User: The target is a DUF1330 domain-containing protein from Alphaproteobacteria, or possibly one domain of it.

Target sequence: MHSAYLIVEIEVKDSQAYKAYTAATPAVVAKYGGEFIVRGGRVDTREGAAPAGRVVVIRFPSYEKARAFYDCEDYAALLALRLSITDSRAFIVEGAD

The starting binder is an antibody Fv: VH: QVQLVQSGAEVKKPGSSVKVSCKASGGTIKNPQISWVRQAPGQGLEWMGWILIIINLTNYAQKFQGRVIITADESSNTAYMELNSLKSEDTAVYYCAKLQFIIRRDGKPLHVGGFHIWGQGTMVTVSS VL: DIVLTQTPLSLPVSLGDQASISCRSSQSINPSNPFTYLHWYLQKPGQSPKLLIYKTSNRFSGVPDRFSGSGSGTDFTLKISRVEAEDLGVYFCSQLGRRFITTFGAGTKLELK

Here is the predicted structure of the unmutated complex.
């Protein structure tokens, strides 16, 4: 079973609400075995357009766990908040391991 | 099915405060968010604000900023709206409502709709 | 905040008529803003509002197919193909924007001639 990665590019539009979002998400991520491996670190763009805003990468133990996290009831309200206070894109990709 | 049951009608004097309760039955109050909407007699709907109970985050309509306080108590499955410094213009029916969140399971994104569950309304009359 | 302007404010009809209600927004709604949505509600006398159409054109559960919503940008329309007595009441358009800031149109009263 391969690890999987939720990758999010985030342009924050409401810093105060975003802090509340970031404070709450680790508990839900942990329920699905997720681990933040990139959380707003420096970006050095080599080709194409730079990622919009912050980059977040969360590693999950499987593709199914990553999808279950994103679709779970505990995340739904937090996801809706993020969508309403950021310009962001997100995708889940299976790892090579 | 979740139902929202609100506290009873109130008569208040100008300058006082009112606190309306909204209790969920048949489900939890905390997901998704709870909004408060009012309607003066013969008038339209006016959004007042919301609370995301899971993170205790609120957002208020600019008109009510500084006068409205929206709270929740997860242990009693109840949300509250408090309106201070009441005026005769605050005479209205006050509703709580839940925003529709549809969680997609096959990799499709979260689907956010309108207010699909409303409380029965609480009449607040402000008069001398 | 987005201002929603409904026309007409009063719409007298006979049963069986086609009815059309307009909602115009002060700013463009969708498709480049994935969190901004235009919705329609019906409020019958003495009742709470009920969701009728969400995200411009999607009928909520239990809503008859004689109701349809359409539009894009700033101009949105609710149509009733054949008005029935149970359709009488006040119709509100509504939008949900950034930070779930919500606004409502002033309402359109659908009433018998």

Where is the site?

Advisor: It is mostly helical, covering the target's Q16 to V28 and much of Y70 to I85, with the strand residues T86 and D87 alongside. Binder residues carry VH or VL, unprefixed residues are the target's, and numbering is sequential along each chain. All structures and outcomes here are computed, not measured. Each trial is compared with the parent, the best design so far.

User: Does VL F100M sacrifice binding strength?

Advisor: No, predicted strength improves, and this becomes the parent. In CDR-L3, phenylalanine packs against A80, L81 and S84, whereas methionine keeps only L81. The flexible side chain may fit more comfortably, though the contacts alone don't explain the gain.

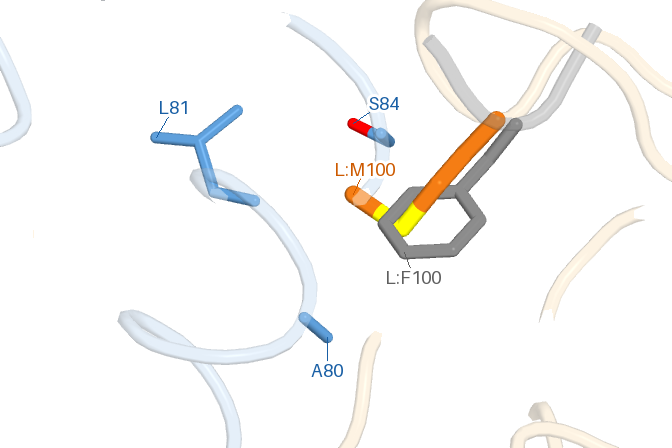
VL F100M beside A80, L81 and S84, with the old side chain gray, the new one orange and the target blue. Only one of the repeated predictions is pictured each time, with dashes for its possible hydrogen bonds; only those that persist from model to model count as bonds in the text.

User: True or false: VL F35V would outperform the parent.

Advisor: False, a tie is predicted, so the parent stays. Valine in CDR-L1 keeps the contacts with A80 and L83 but loses S84, suggesting that a smaller hydrophobic group suffices.

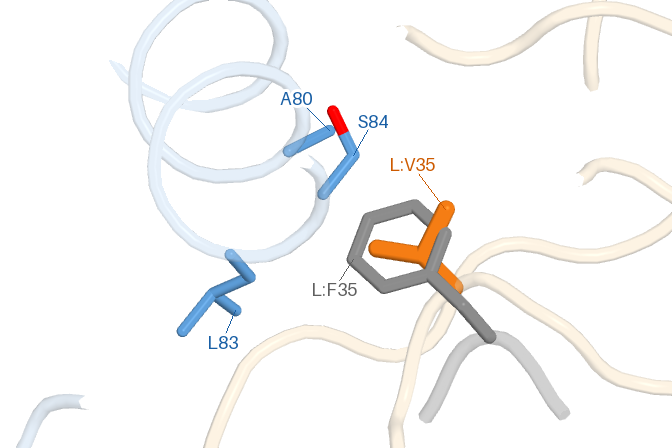
VL F35V with A80, L83 and S84.

User: Is VH N31D stronger, weaker or unchanged?

Advisor: Essentially unchanged in the predictions, and not kept. Asparagine in CDR-H1 only grazes E73 and A77, and aspartate only E73, so the added charge may be too peripheral to matter.

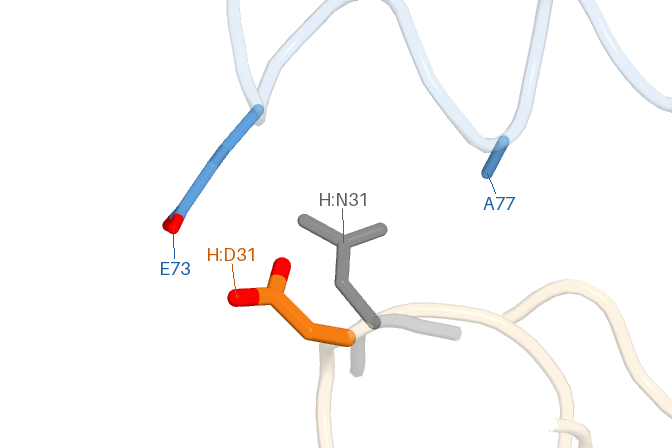
VH N31D with E73 and A77.

User: Does VH L57Y+K108R+H111I bind more tightly or more loosely?

Advisor: More tightly, by prediction, and all three carry forward. In CDR-H2, leucine contacts A20 and L81, while tyrosine covers A17 and A20, small residues that could accommodate a flat ring. The two CDR-H3 positions make no stable contact before or after, but no substitution can be credited alone.

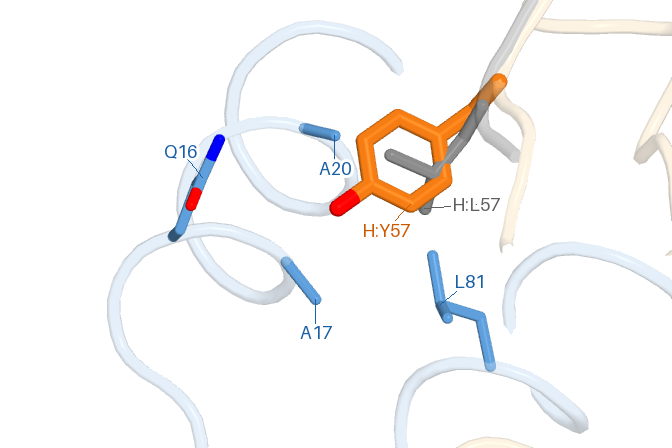
VH L57Y with Q16, A17, A20 and L81.

User: Label VL R99T as gain, loss or neutral.

Advisor: A large predicted loss. The CDR-L3 arginine rests against D14 and I85, and its backbone hydrogen-bonds to that of S84. Threonine loses this bond and merely brushes S84 and I85, while VL M100 leaves L81. Branching close to the backbone may disturb the loop.

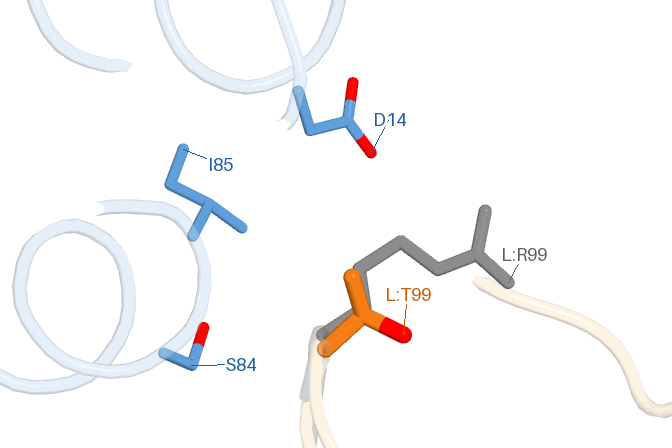
VL R99T with D14, S84 and I85.

User: Does VH V112Q cost binding strength?

Advisor: Yes, predicted strength falls. The CDR-H3 valine lightly touches A80, glutamine has no lasting contact, and VL R99 loses D14. A compact nonpolar residue may support the loop better.

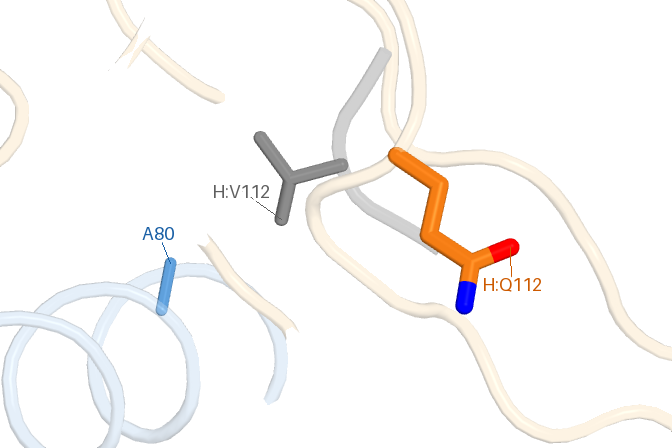
VH V112Q with A80.

User: True or false: VH K30P+L52I+I103S would beat the parent.

Advisor: False, it is expected to underperform. Proline packs against E73 and D74, where lysine just skims D74, and VH I52 adds A77 to the L81 contact. VH I103 lies against D71, E73 and A76; serine keeps only D71, hydrogen-bonding to its backbone. Lost packing there may outweigh the additions, but the effects aren't separable.

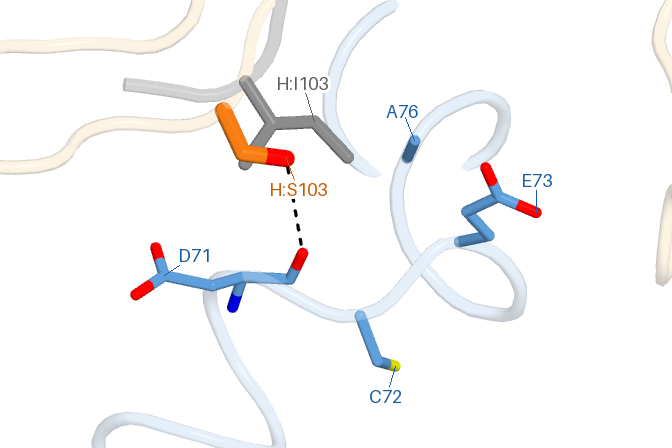
VH I103S with D71, C72, E73 and A76.

User: Sort VH Y57R + VL R98E: stronger, weaker or no change?

Advisor: Much weaker in the predictions, with no reliable binding pose, so new contacts are unknown. In the parent, VH Y57 covers A17 and A20, while VL R98 forms a salt bridge with D87 and a hydrogen bond to the T86 backbone. Glutamate could repel D87, though either substitution might be responsible.

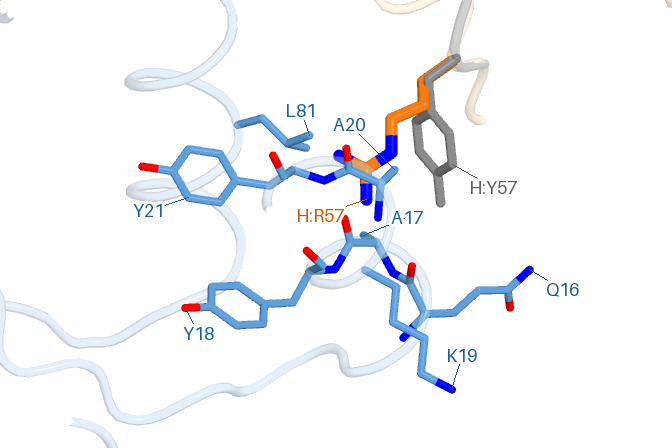
VH Y57R, laid onto the parent's pose, with Q16 to Y21 and L81.

User: Is VH I103F + VL G97P+R99I tighter or looser?

Advisor: Far looser, as modelled. VH F103 keeps D71 and A76 but drops E73, and VL P97 loses glycine's slight contact with S84. VL I99 loses the backbone bond to S84, as threonine does, again suggesting trouble with branching, although the other substitutions may contribute.

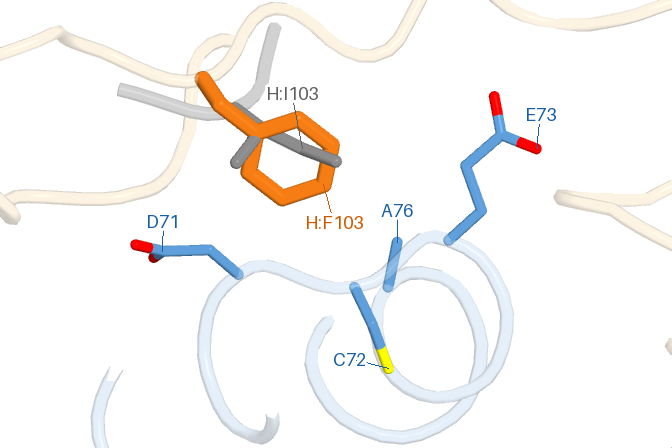
VH I103F with D71, C72, E73 and A76.

User: Is VL R98S a gain, a loss or neutral?

Advisor: A predicted loss. Short, uncharged serine gives up the D87 salt bridge and the T86 hydrogen bond, and only grazes S84. Arginine's reach and charge appear to matter here.

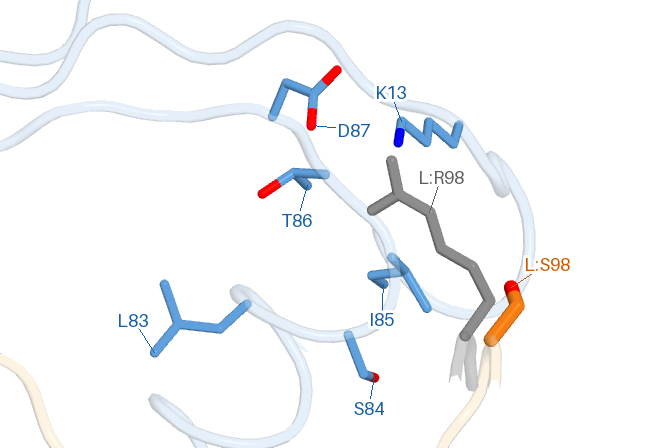
VL R98S with K13 and L83 to D87.

User: Does VH N31L + VL R99G sacrifice strength?

Advisor: No, computed strength improves, and both join the parent. Glycine sheds arginine's contacts with D14 and I85 but preserves the backbone bond to S84, suggesting that this bond matters more than the side chain. Leucine loses asparagine's faint E73 contact, while VH Y57 gains Q16 and a hydrogen bond to the A17 backbone. Neither substitution is tested alone.

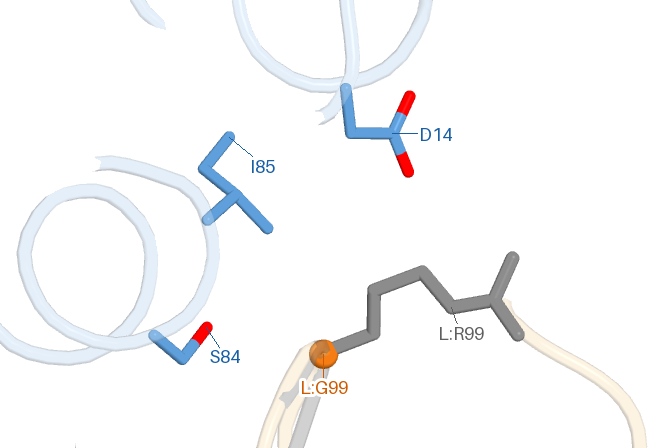
VL R99G with D14, S84 and I85.

User: True or false: VH K30R would improve on the parent.

Advisor: False, it is predicted to do worse. Both CDR-H1 side chains are positive and neither stays in touch with the target, so the contacts leave this unexplained.

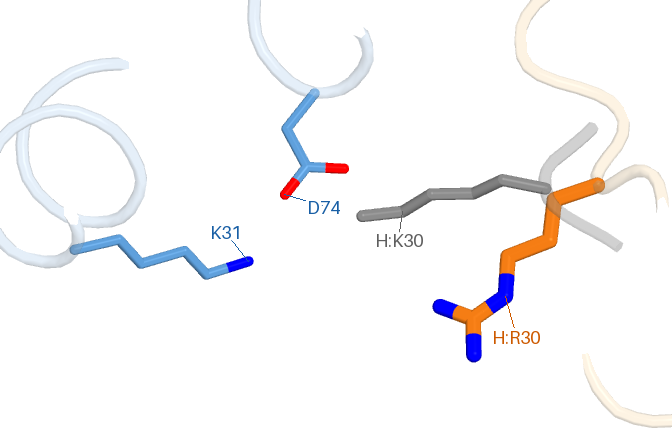
VH K30R with the target's K31 and D74.

User: Where does VH I103R belong: stronger, weaker or no change?

Advisor: Weaker, by prediction. Isoleucine in this parent contacts only D71, while arginine packs against D71 and A76 and hydrogen-bonds to the backbones of Y70, D71 and C72. Those bonds may not repay the cost of immobilizing a long side chain and stripping away its water.

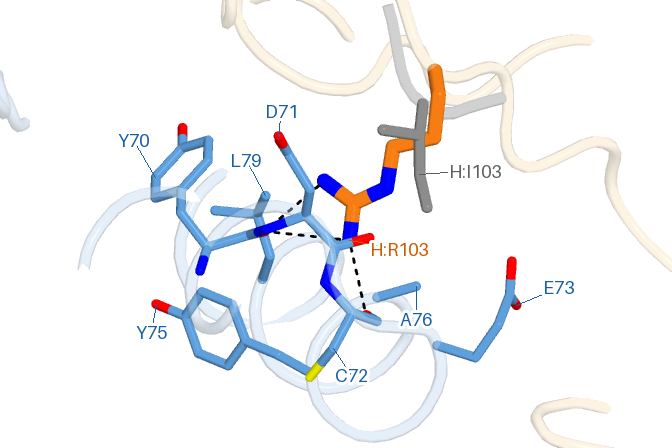
VH I103R with Y70 to E73, Y75, A76 and L79.

User: Does VH L52E bind more tightly or more loosely?

Advisor: More loosely, in the model. The CDR-H2 leucine packs against A77 and L81, whereas glutamate scarcely reaches A77 and L78. VH Y57 also loses Q16 and its bond to A17. A charge probably suits this nonpolar patch poorly.

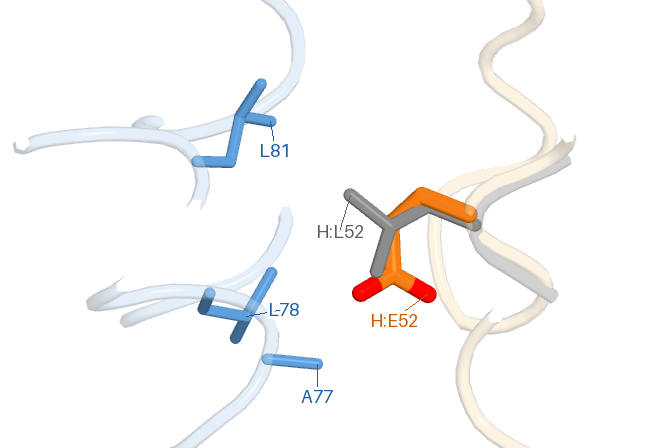
VH L52E with A77, L78 and L81.

User: Label VH I55A as gain, loss or neutral.

Advisor: A predicted gain, carried forward. Isoleucine in CDR-H2 contacts A20, A24 and L78, and alanine only A20. Less bulk may let the loop settle between the helices, though the contacts don't establish that.

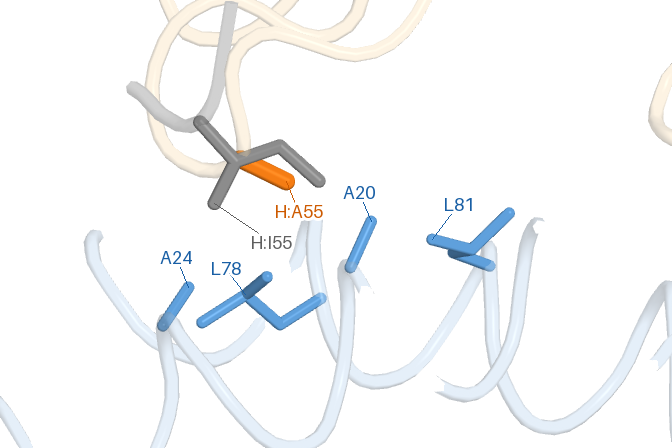
VH I55A with A20, A24, L78 and L81.

User: Does VH Q33I give up binding strength?

Advisor: No, modelled strength rises, and it enters the parent. Glutamine in CDR-H1 has no persistent contact, while isoleucine just reaches A77. VH L31 gains D74, although VH L52 loses L81. A nonpolar side chain may suit the surroundings of A77 or help shape the loop.

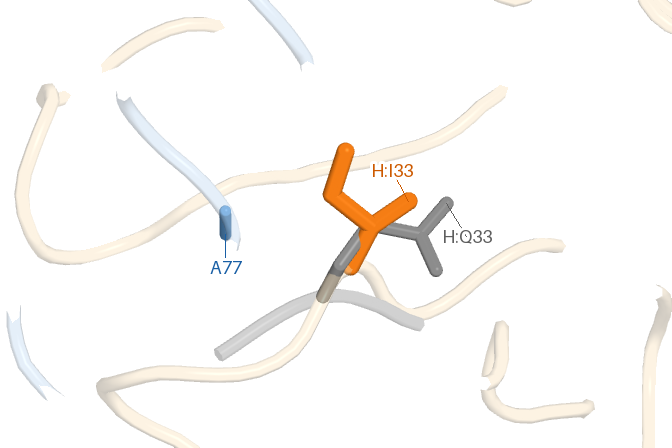
VH Q33I with A77.

User: True or false: VH R108T would outperform the parent.

Advisor: False, it is predicted to fall short. Arginine only brushes Y70, and threonine has no stable contact. However, VH F101 loses A76 and VH L110 loses A76 and L79, so arginine may help position CDR-H3.

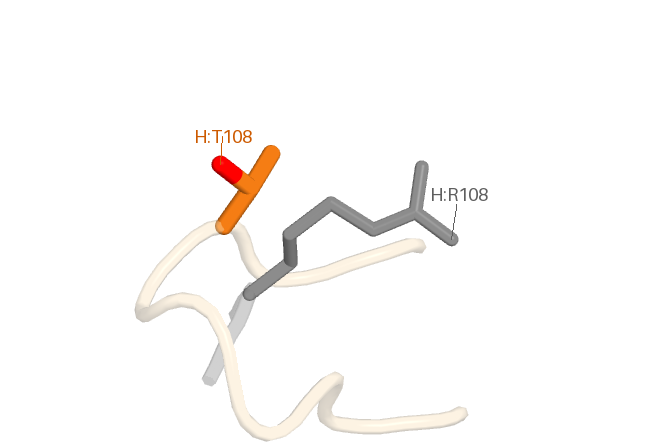
VH R108T, with no target residue close enough to draw.

User: Which design is best overall?

Advisor: The one carrying VH N31L+Q33I+I55A+L57Y+K108R+H111I and VL R99G+F100M. It is predicted to bind far better than the start, with a confidently modelled interface.

Final sequences: VH: QVQLVQSGAEVKKPGSSVKVSCKASGGTIKLPIISWVRQAPGQGLEWMGWILIIANYTNYAQKFQGRVIITADESSNTAYMELNSLKSEDTAVYYCAKLQFIIRRDGRPLIVGGFHIWGQGTMVTVSS VL: DIVLTQTPLSLPVSLGDQASISCRSSQSINPSNPFTYLHWYLQKPGQSPKLLIYKTSNRFSGVPDRFSGSGSGTDFTLKISRVEAEDLGVYFCSQLGRGMITTFGAGTKLELK

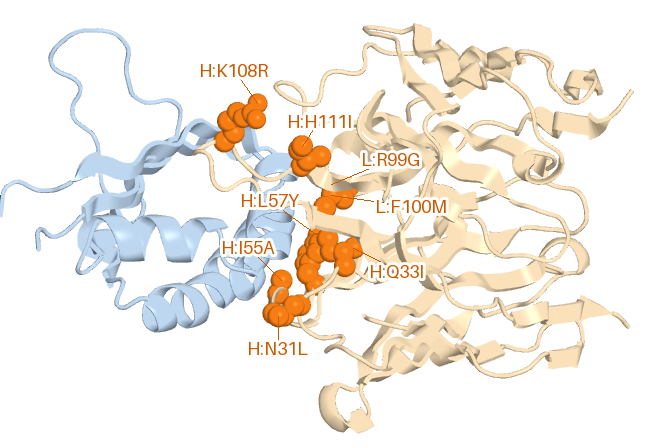
The final complex, with the target pale blue, the binder pale orange and the side chains changed from the start as orange spheres.

User: What does this target want from a binder?

Advisor: The predictions favor nonpolar coverage of the helical face from A76 to L83. VH W50, L52, I54, F101 and L110 provide it along with VL M100 and F35, the last of which tolerates valine. They also favor isoleucine at VH positions 33 and 103 and, by A17 and A20, a small VH A55 beside the aromatic VH Y57.

At the edge, they favor VL R98 pairing with D87, and VL G99 keeping the backbone bond to S84. They disfavor threonine and probably isoleucine at VL position 99, loss of the VL R98 side chain, and a negative charge at VH position 52. VH K30, R108 and V112 are best retained despite their scant contact, and extra hydrogen bonds or packing alone don't guarantee stronger predicted binding.